Researcher: A tyrosine sits on a helix of our target, a STAS domain-containing protein from Streptosporangiales, and a nanobody is modelled against that face.

The target sequence is MTTGRLRITETEVDSRVSVVTVGGDLDMDTCHLLQAALARARPRVAIDLAALTSADSYGLTVLLATHRHAQAAGGRALVCGTGDLMRALFRQRGLDRVLELRATLEEAVAELRAL

The starting nanobody is DVQLVESGGGLVQAGGSLRVSCAASGRTFSTHAMGWFRQAPGKEREFVAAIHWFLDYAYYADSVKGRFTISRDSAKNTVYLQMNSLKPEDTAVYYCAADRDFLTIALSQLDGVDYWGQGTQVTVSS

Predicted complex (target, then binder):
């Protein structure tokens, strides 16, 4: 789904695992689109940020919310595909301490399917 | 200047319940994430819970999950912390905090918090 500055692709890998691919700008004006996509996702979700160009505190909060909600619901959320700038932002805000980061989408999906 | 006013602290026996409240101005309430920290004697101030003003989301420290609930009452511009199954180690001064950035509160970036309350004492006896 593409709406303005944010592009989202949603894929069901199997009955328990989804991939949500996020590109463009994730901010106060667009974060509700990601929130809605994650609400439709299977309990185990890989969130691929390889095409993400920017994120503000609202966007980062949605990522944190997804991680905690997935844990509470007996699922898992893995975040992957982060570039150097996004990793630096996560570290600056402390998100690297709480989000489950993986280097590649393939790695994340393999892990989620093995649960 | 924004002013946060806590109330509801007190003395309670272990296993009991207590609710603390934090009232804010309507402007702060509608534009800031709010949360609770606590500080026991001789310890550093630690995160307890946070709630977002816009997103439907609350976040808790592991030590209080399942026992504490944070909530908002928009009619009163007030955030509550309902504390159940209290333990002596929950004894502390509880501080309300507000910041435009939820992550400042939720990830314990204390130096970045815009506003603090005066604190309210919670004492849990054995």
């Amino acid at each position: 789904m593409t709406t303005g500055r944010l592009r989202i692709t949603e894929t069901e890998v199997d009955s328990r695992v989804s991939v949500v691919t996020v590109g463009g700008d994730l901010d106060m004006d667009t974060c509700h689109l990601l929130q809605a996509a994650l609400a439709r996702a299977r309990p185990r979700v890989a969130i691929d940020l390889a095409a993400l160009t920017s994120a503000d505190s609202y966007g980062l909060t949605v990522l944190l919310a997804t991680h905690r909600h997935a844990q509470a619901a007996g699922g898992r959320a893995l975040v992957c595909g982060t570039g150097d700038l996004m990793r630096a932002l996560f570290r600056q805000r402390g998100l690297d301490r709480v989000l489950e980061l993986r280097a590649t989408l393939e790695e994340a999906v393999a892990e989620l399917r093995a649960l | 200047d924004v002013q946060l006013v806590e109330s509801g602290g007190g003395l309670v026996q272990a296993g009991g319940s207590l609710r603390v409240s934090c009232a804010a101005s309507g402007r702060t309430f509608s534009t800031h994430a709010m949360g609770w920290f606590r500080q026991a004697p001789g310890k550093e101030r630690e995160f307890v819970a946070a709630i977002h003003w816009f997103l439907d989301y609350a976040y808790y420290a592991d030590s209080v999950k399942g026992r504490f609930t944070i909530s908002r009452d928009s009619a009163k511009n007030t955030v509550y912390l309902q504390m159940n199954s209290l333990k002596p180690e929950d004894t502390a001064v509880y501080y309300c905090a507000a910041d435009r950035d939820f992550l400042t509160i939720a990830l314990s970036q204390l130096d970045g918090v815009d506003y603090w309350g005066q604190g309210t004492q919670v004492t849990v006896s054995s």

Modeller: Every structure and outcome here reflects how a prediction sees the interface, with no laboratory measurement behind it. Numbering runs sequentially along each chain rather than by an antibody scheme. That tyrosine is target Y58. The binder's CDR2 covers it and the helix beyond, while CDR3 reaches target R93 and L95. Edits are always in the binder, and the reference is the best design so far.

Researcher: Is the binder improved by L107Y with Q109E?

Modeller: It appears not; predicted binding worsens greatly. In CDR3, L107 rests on target G94 and L95, and Q109 hydrogen-bonds to target R93 and the backbone of Q92 and R93. Glutamate might seem to suit arginine, but the mutant has no reliable pose, and either edit could be responsible.

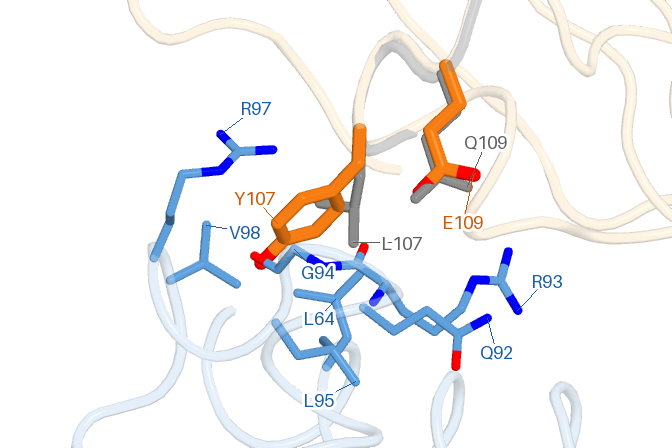
L107Y and Q109E on the earlier pose near target R93 and L95, with old side chains gray, new ones orange and target residues blue. Only one of the repeated predictions is pictured each time, with dashes for its possible hydrogen bonds; the text goes by what most predictions agree on, which may be fewer bonds.

Researcher: Does F102Y with L107F impair binding?

Modeller: Yes, severely, in the prediction. Binder F102 lies against target T61. One edit adds a hydroxyl there, the other puts a ring at 107, and no dependable pose emerges. Both aromatics tried at 107 may be too bulky, though neither comes alone.

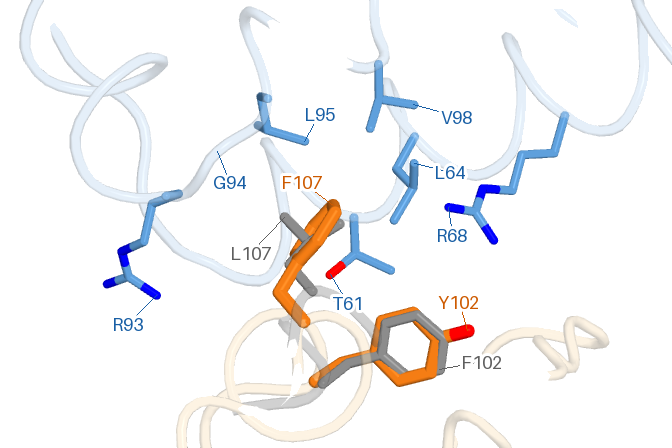
L107F and F102Y with target T61, G94 and L95.

Researcher: Is the mutant with W53L and Q109R a stronger or weaker binder than the reference?

Modeller: Stronger, as modelled, so it becomes the reference. In CDR2, L53 gives up the tryptophan's contact with target Y58, but binder H32 and L55 now pack on that ring, and H32 also hydrogen-bonds to it. Removing bulk may let them settle there. R109 loses glutamine's hydrogen bonds and brings positive charge near target R93, while binder T104 loses its bond to R93 and L55 leaves target V62. The contacts only partly explain the gain.

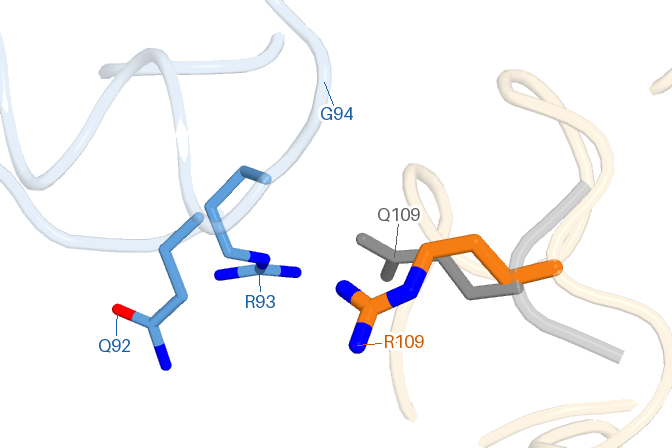
Q109R beside target Q92, R93 and G94.

Researcher: Good or bad for binding: T31I with F54G?

Modeller: Good, by prediction, and both edits join the reference. Position 31 in CDR1 makes no lasting contact either way. F54 packs on target Y58, which glycine only grazes. Elsewhere, binder L103 gains target L95 and R109 bonds to the backbone of target Q92, though D101 loses a hydrogen bond to target S57. A less crowded CDR2 may seat the binder better, but neither edit is isolated.

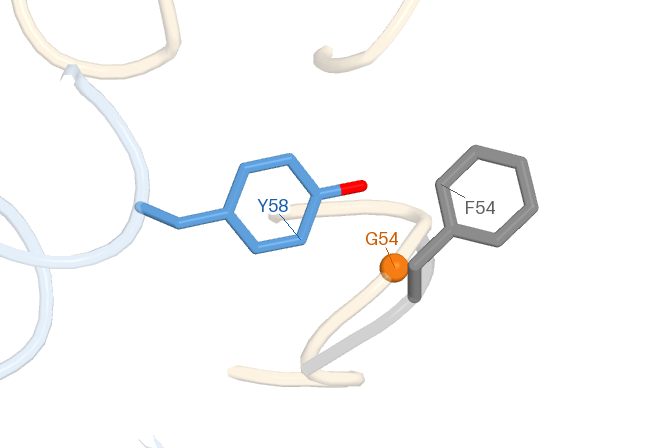
F54G next to target Y58.

Researcher: Is G54W with A106F harmful or helpful to the complex?

Modeller: Very harmful in the model, which finds no convincing pose. Binder G54 only brushes target Y58, as A106 does target L64. Large rings might fill such gaps, but I suspect at least one lacks room.

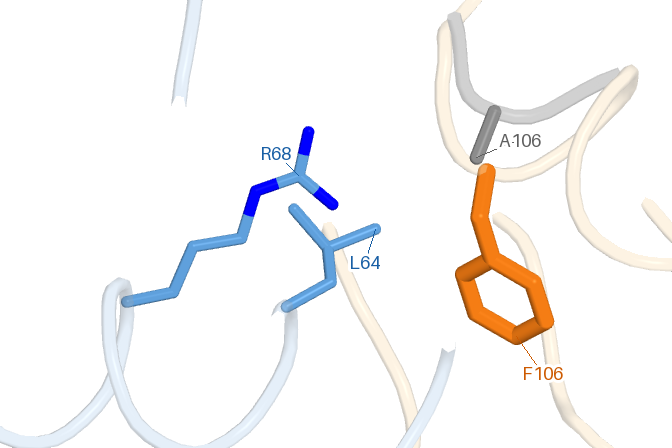
A106F near target L64 and R68.

Researcher: Where does L55E with Y57W land relative to the reference?

Modeller: Far below it in predicted binding. Binder L55 covers target Y58 and T61, and Y57 covers target T61 and A65. The mutant shifts: W57 meets target T53, A55, M86 and L89, E55 skims target L85, and both binder histidines, H32 and H52, leave Y58. Burying a charge at the original site would plausibly be costly.

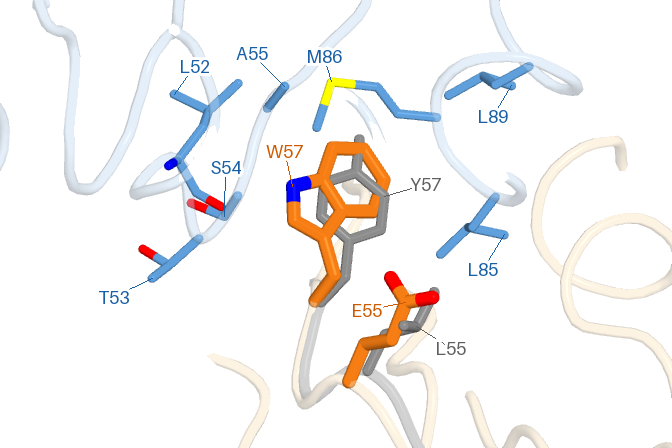
Y57W and L55E near target T53, A55, L85, M86 and L89, with the old binder laid onto the new pose.

Researcher: Do H52G and D101S improve the binder?

Modeller: Apparently not; computed binding falls sharply. Binder H52 packs on target Y58 and T61, while D101 touches target S57 and forms a salt bridge with R93. The edits remove a ring and a charge together, and no trustworthy pose remains.

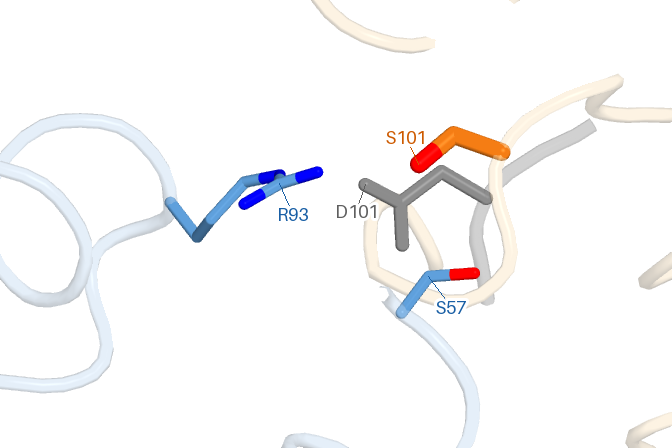
D101S on the earlier pose, with target S57 and R93.

Researcher: Does Y57L with L107Y impair binding?

Modeller: Yes, predicted binding is badly impaired, again without a reliable pose. Binder Y57 loses the ring that covers target T61 and A65. Tyrosine replaces L107, which fits against target G94 and L95 and makes a backbone hydrogen bond with R97. That strengthens the suspicion about rings at 107.

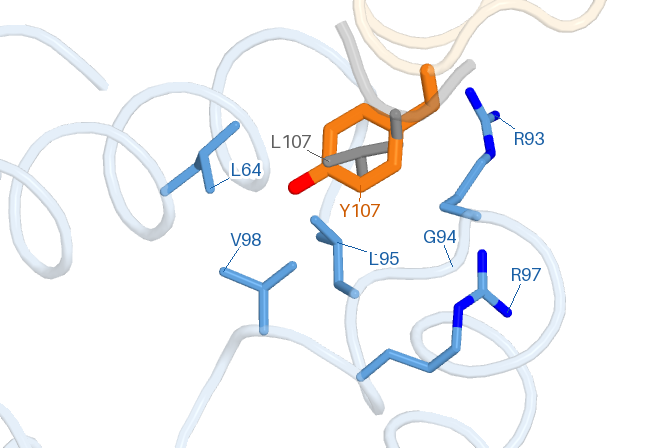
L107Y among target G94, L95 and R97.

Researcher: Stronger or weaker than the reference: Y57L with R109H?

Modeller: Weaker, by prediction. L57 makes only glancing contact with target Q35, T61 and A65, suggesting that leucine covers the helix less well. H109 bonds to the backbone of target R93, replacing arginine's bond to Q92 and its packing on R93. The milder drop hints that L107Y adds to the previous mutant's loss.

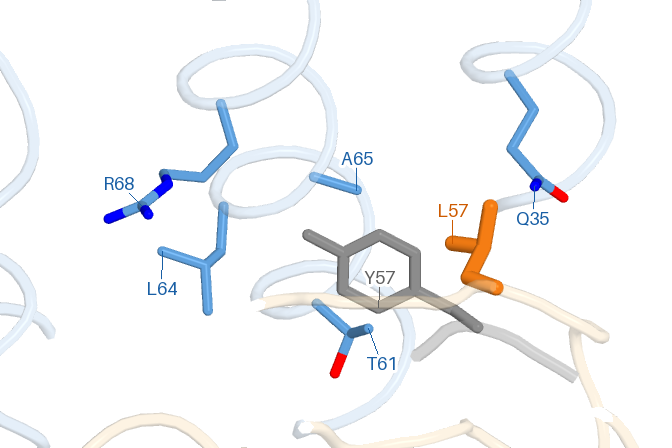
Y57L near target Q35, T61 and A65.

Researcher: Are L55F and F102Y good or bad for binding?

Modeller: Very bad, as computed. Binder L55 and F102 both press on target T61, and enlarging both leaves no credible pose. Crowding is possible, as is a poorly accommodated hydroxyl at 102.

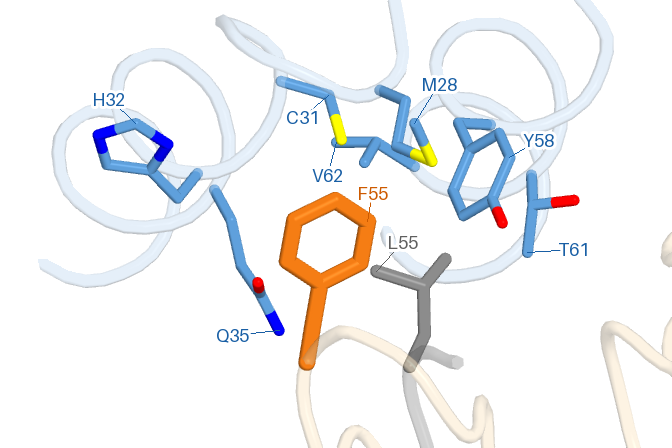
L55F with target Y58, T61 and V62.

Researcher: Is G54I with L103E harmful or helpful?

Modeller: The prediction is strongly harmful, with no settled pose. Binder L103 nestles among target L60, R93 and L95. Glutamate could pair with the arginine, but would put charge against two leucines. Isoleucine also restores bulk at 54 beside target Y58, so the cause stays open.

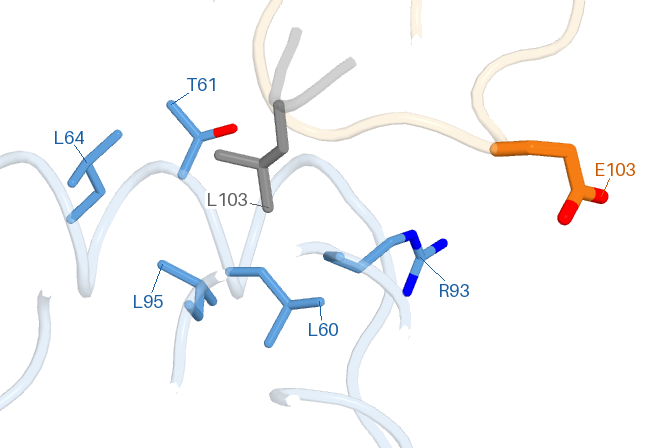
L103E on the earlier pose, with target L60, R93 and L95.

Researcher: Where does Y57W with L107P land?

Modeller: Far below the reference, as modelled. W57 keeps target T61 and A65 and adds L64 and R68. However, P107 loses leucine's packing on target G94 and L95 and the bond with R97, and binder D101 comes off target S57. Proline may distort CDR3, although tryptophan's wider reach need not be a benefit.

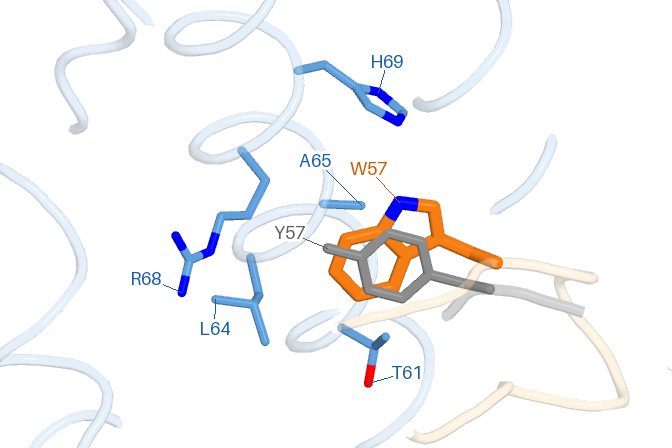
Y57W against target T61, L64, A65 and R68.

Researcher: Is the binder improved by H32L with R109K?

Modeller: It seems not; predicted binding worsens. L32 cannot make histidine's hydrogen bond to target Y58 and hardly reaches the ring. K109 keeps the bond to the backbone of target Q92 but stops packing on R93. Binder D101 trades packing on target S57 for a hydrogen bond, which apparently doesn't compensate.

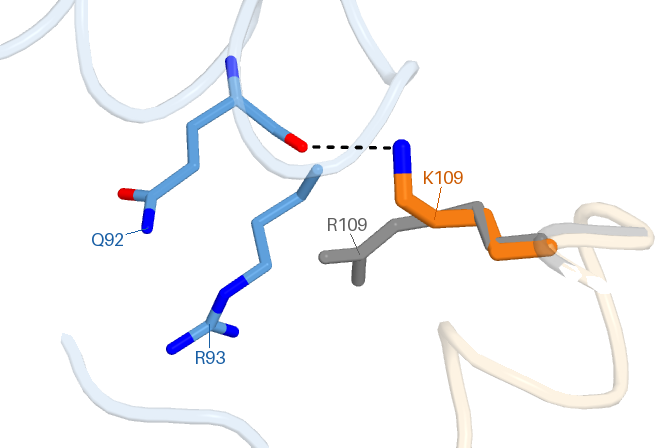
R109K beside target Q92 and R93.

Researcher: Does L55F with R100T impair binding?

Modeller: Yes, heavily, according to the model. F55 keeps target Y58 and T61 and adds C31 and V62. T100 loses arginine's faint contact with target S57, where binder D101 again swaps packing for a hydrogen bond. These contacts don't explain so large a loss, though both mutants carrying L55F fare poorly.

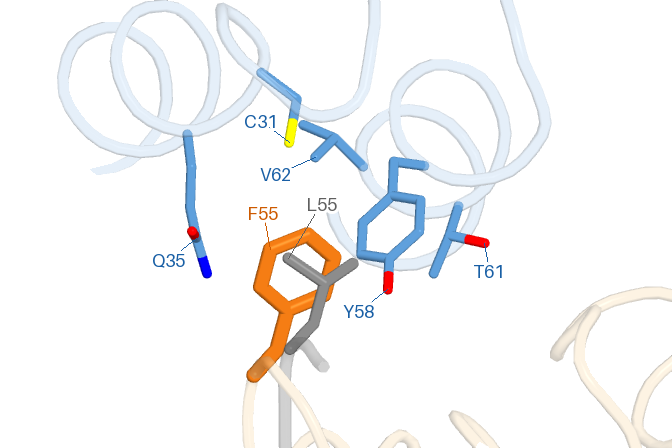
L55F among target C31, Y58, T61 and V62.

Researcher: Does H52V with F102N give a stronger or weaker binder?

Modeller: A much weaker one, by prediction. V52 still packs on target Y58 and T61, but N102 abandons phenylalanine's contact with T61 and only grazes target S57. Binder A106 and L107 gain contacts with target R68 and L64 respectively, while Y59 leaves L64 and framework D62 loses its salt bridge to R68. Losing the ring at 102 may unsettle the interface.

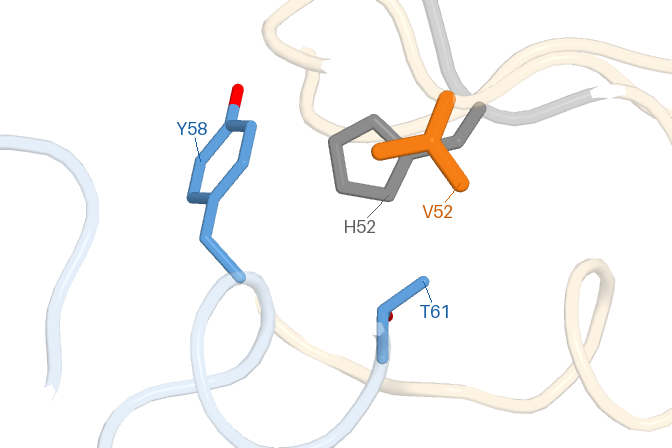
H52V against target Y58 and T61.

Researcher: Which design is best overall?

Modeller: The reference carrying T31I, W53L, F54G and Q109R. It is predicted to bind far better than the start, with moderate confidence in its interface.

Its sequence is DVQLVESGGGLVQAGGSLRVSCAASGRTFSIHAMGWFRQAPGKEREFVAAIHLGLDYAYYADSVKGRFTISRDSAKNTVYLQMNSLKPEDTAVYYCAADRDFLTIALSRLDGVDYWGQGTQVTVSS

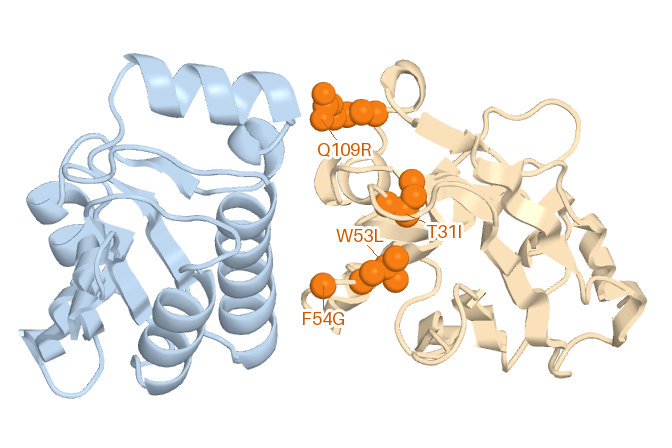
The final complex, with the target pale blue, the binder pale orange and side chains that differ from the start as orange spheres.

Researcher: What does this target want from a binder?

Modeller: Edits come in pairs, so individual preferences are inferences. The predictions favor surrounding target Y58 with binder H32, a hydrogen-bonding ring, alongside H52 and L55, with less bulk at 53 and 54. Along that helix they favor aromatic cover from binder Y57, Y59 and F102. Around target L60, G94 and L95, they favor compact hydrophobic leucines at 103 and 107. Binder acids D62 and D101 pair with target R68 and R93 respectively, and arginine at 109 seems tolerated despite the nearby like charge. They disfavor charge at 55 or 103, rings or proline at 107, polar replacements at 102, and extra bulk at 54 or 55.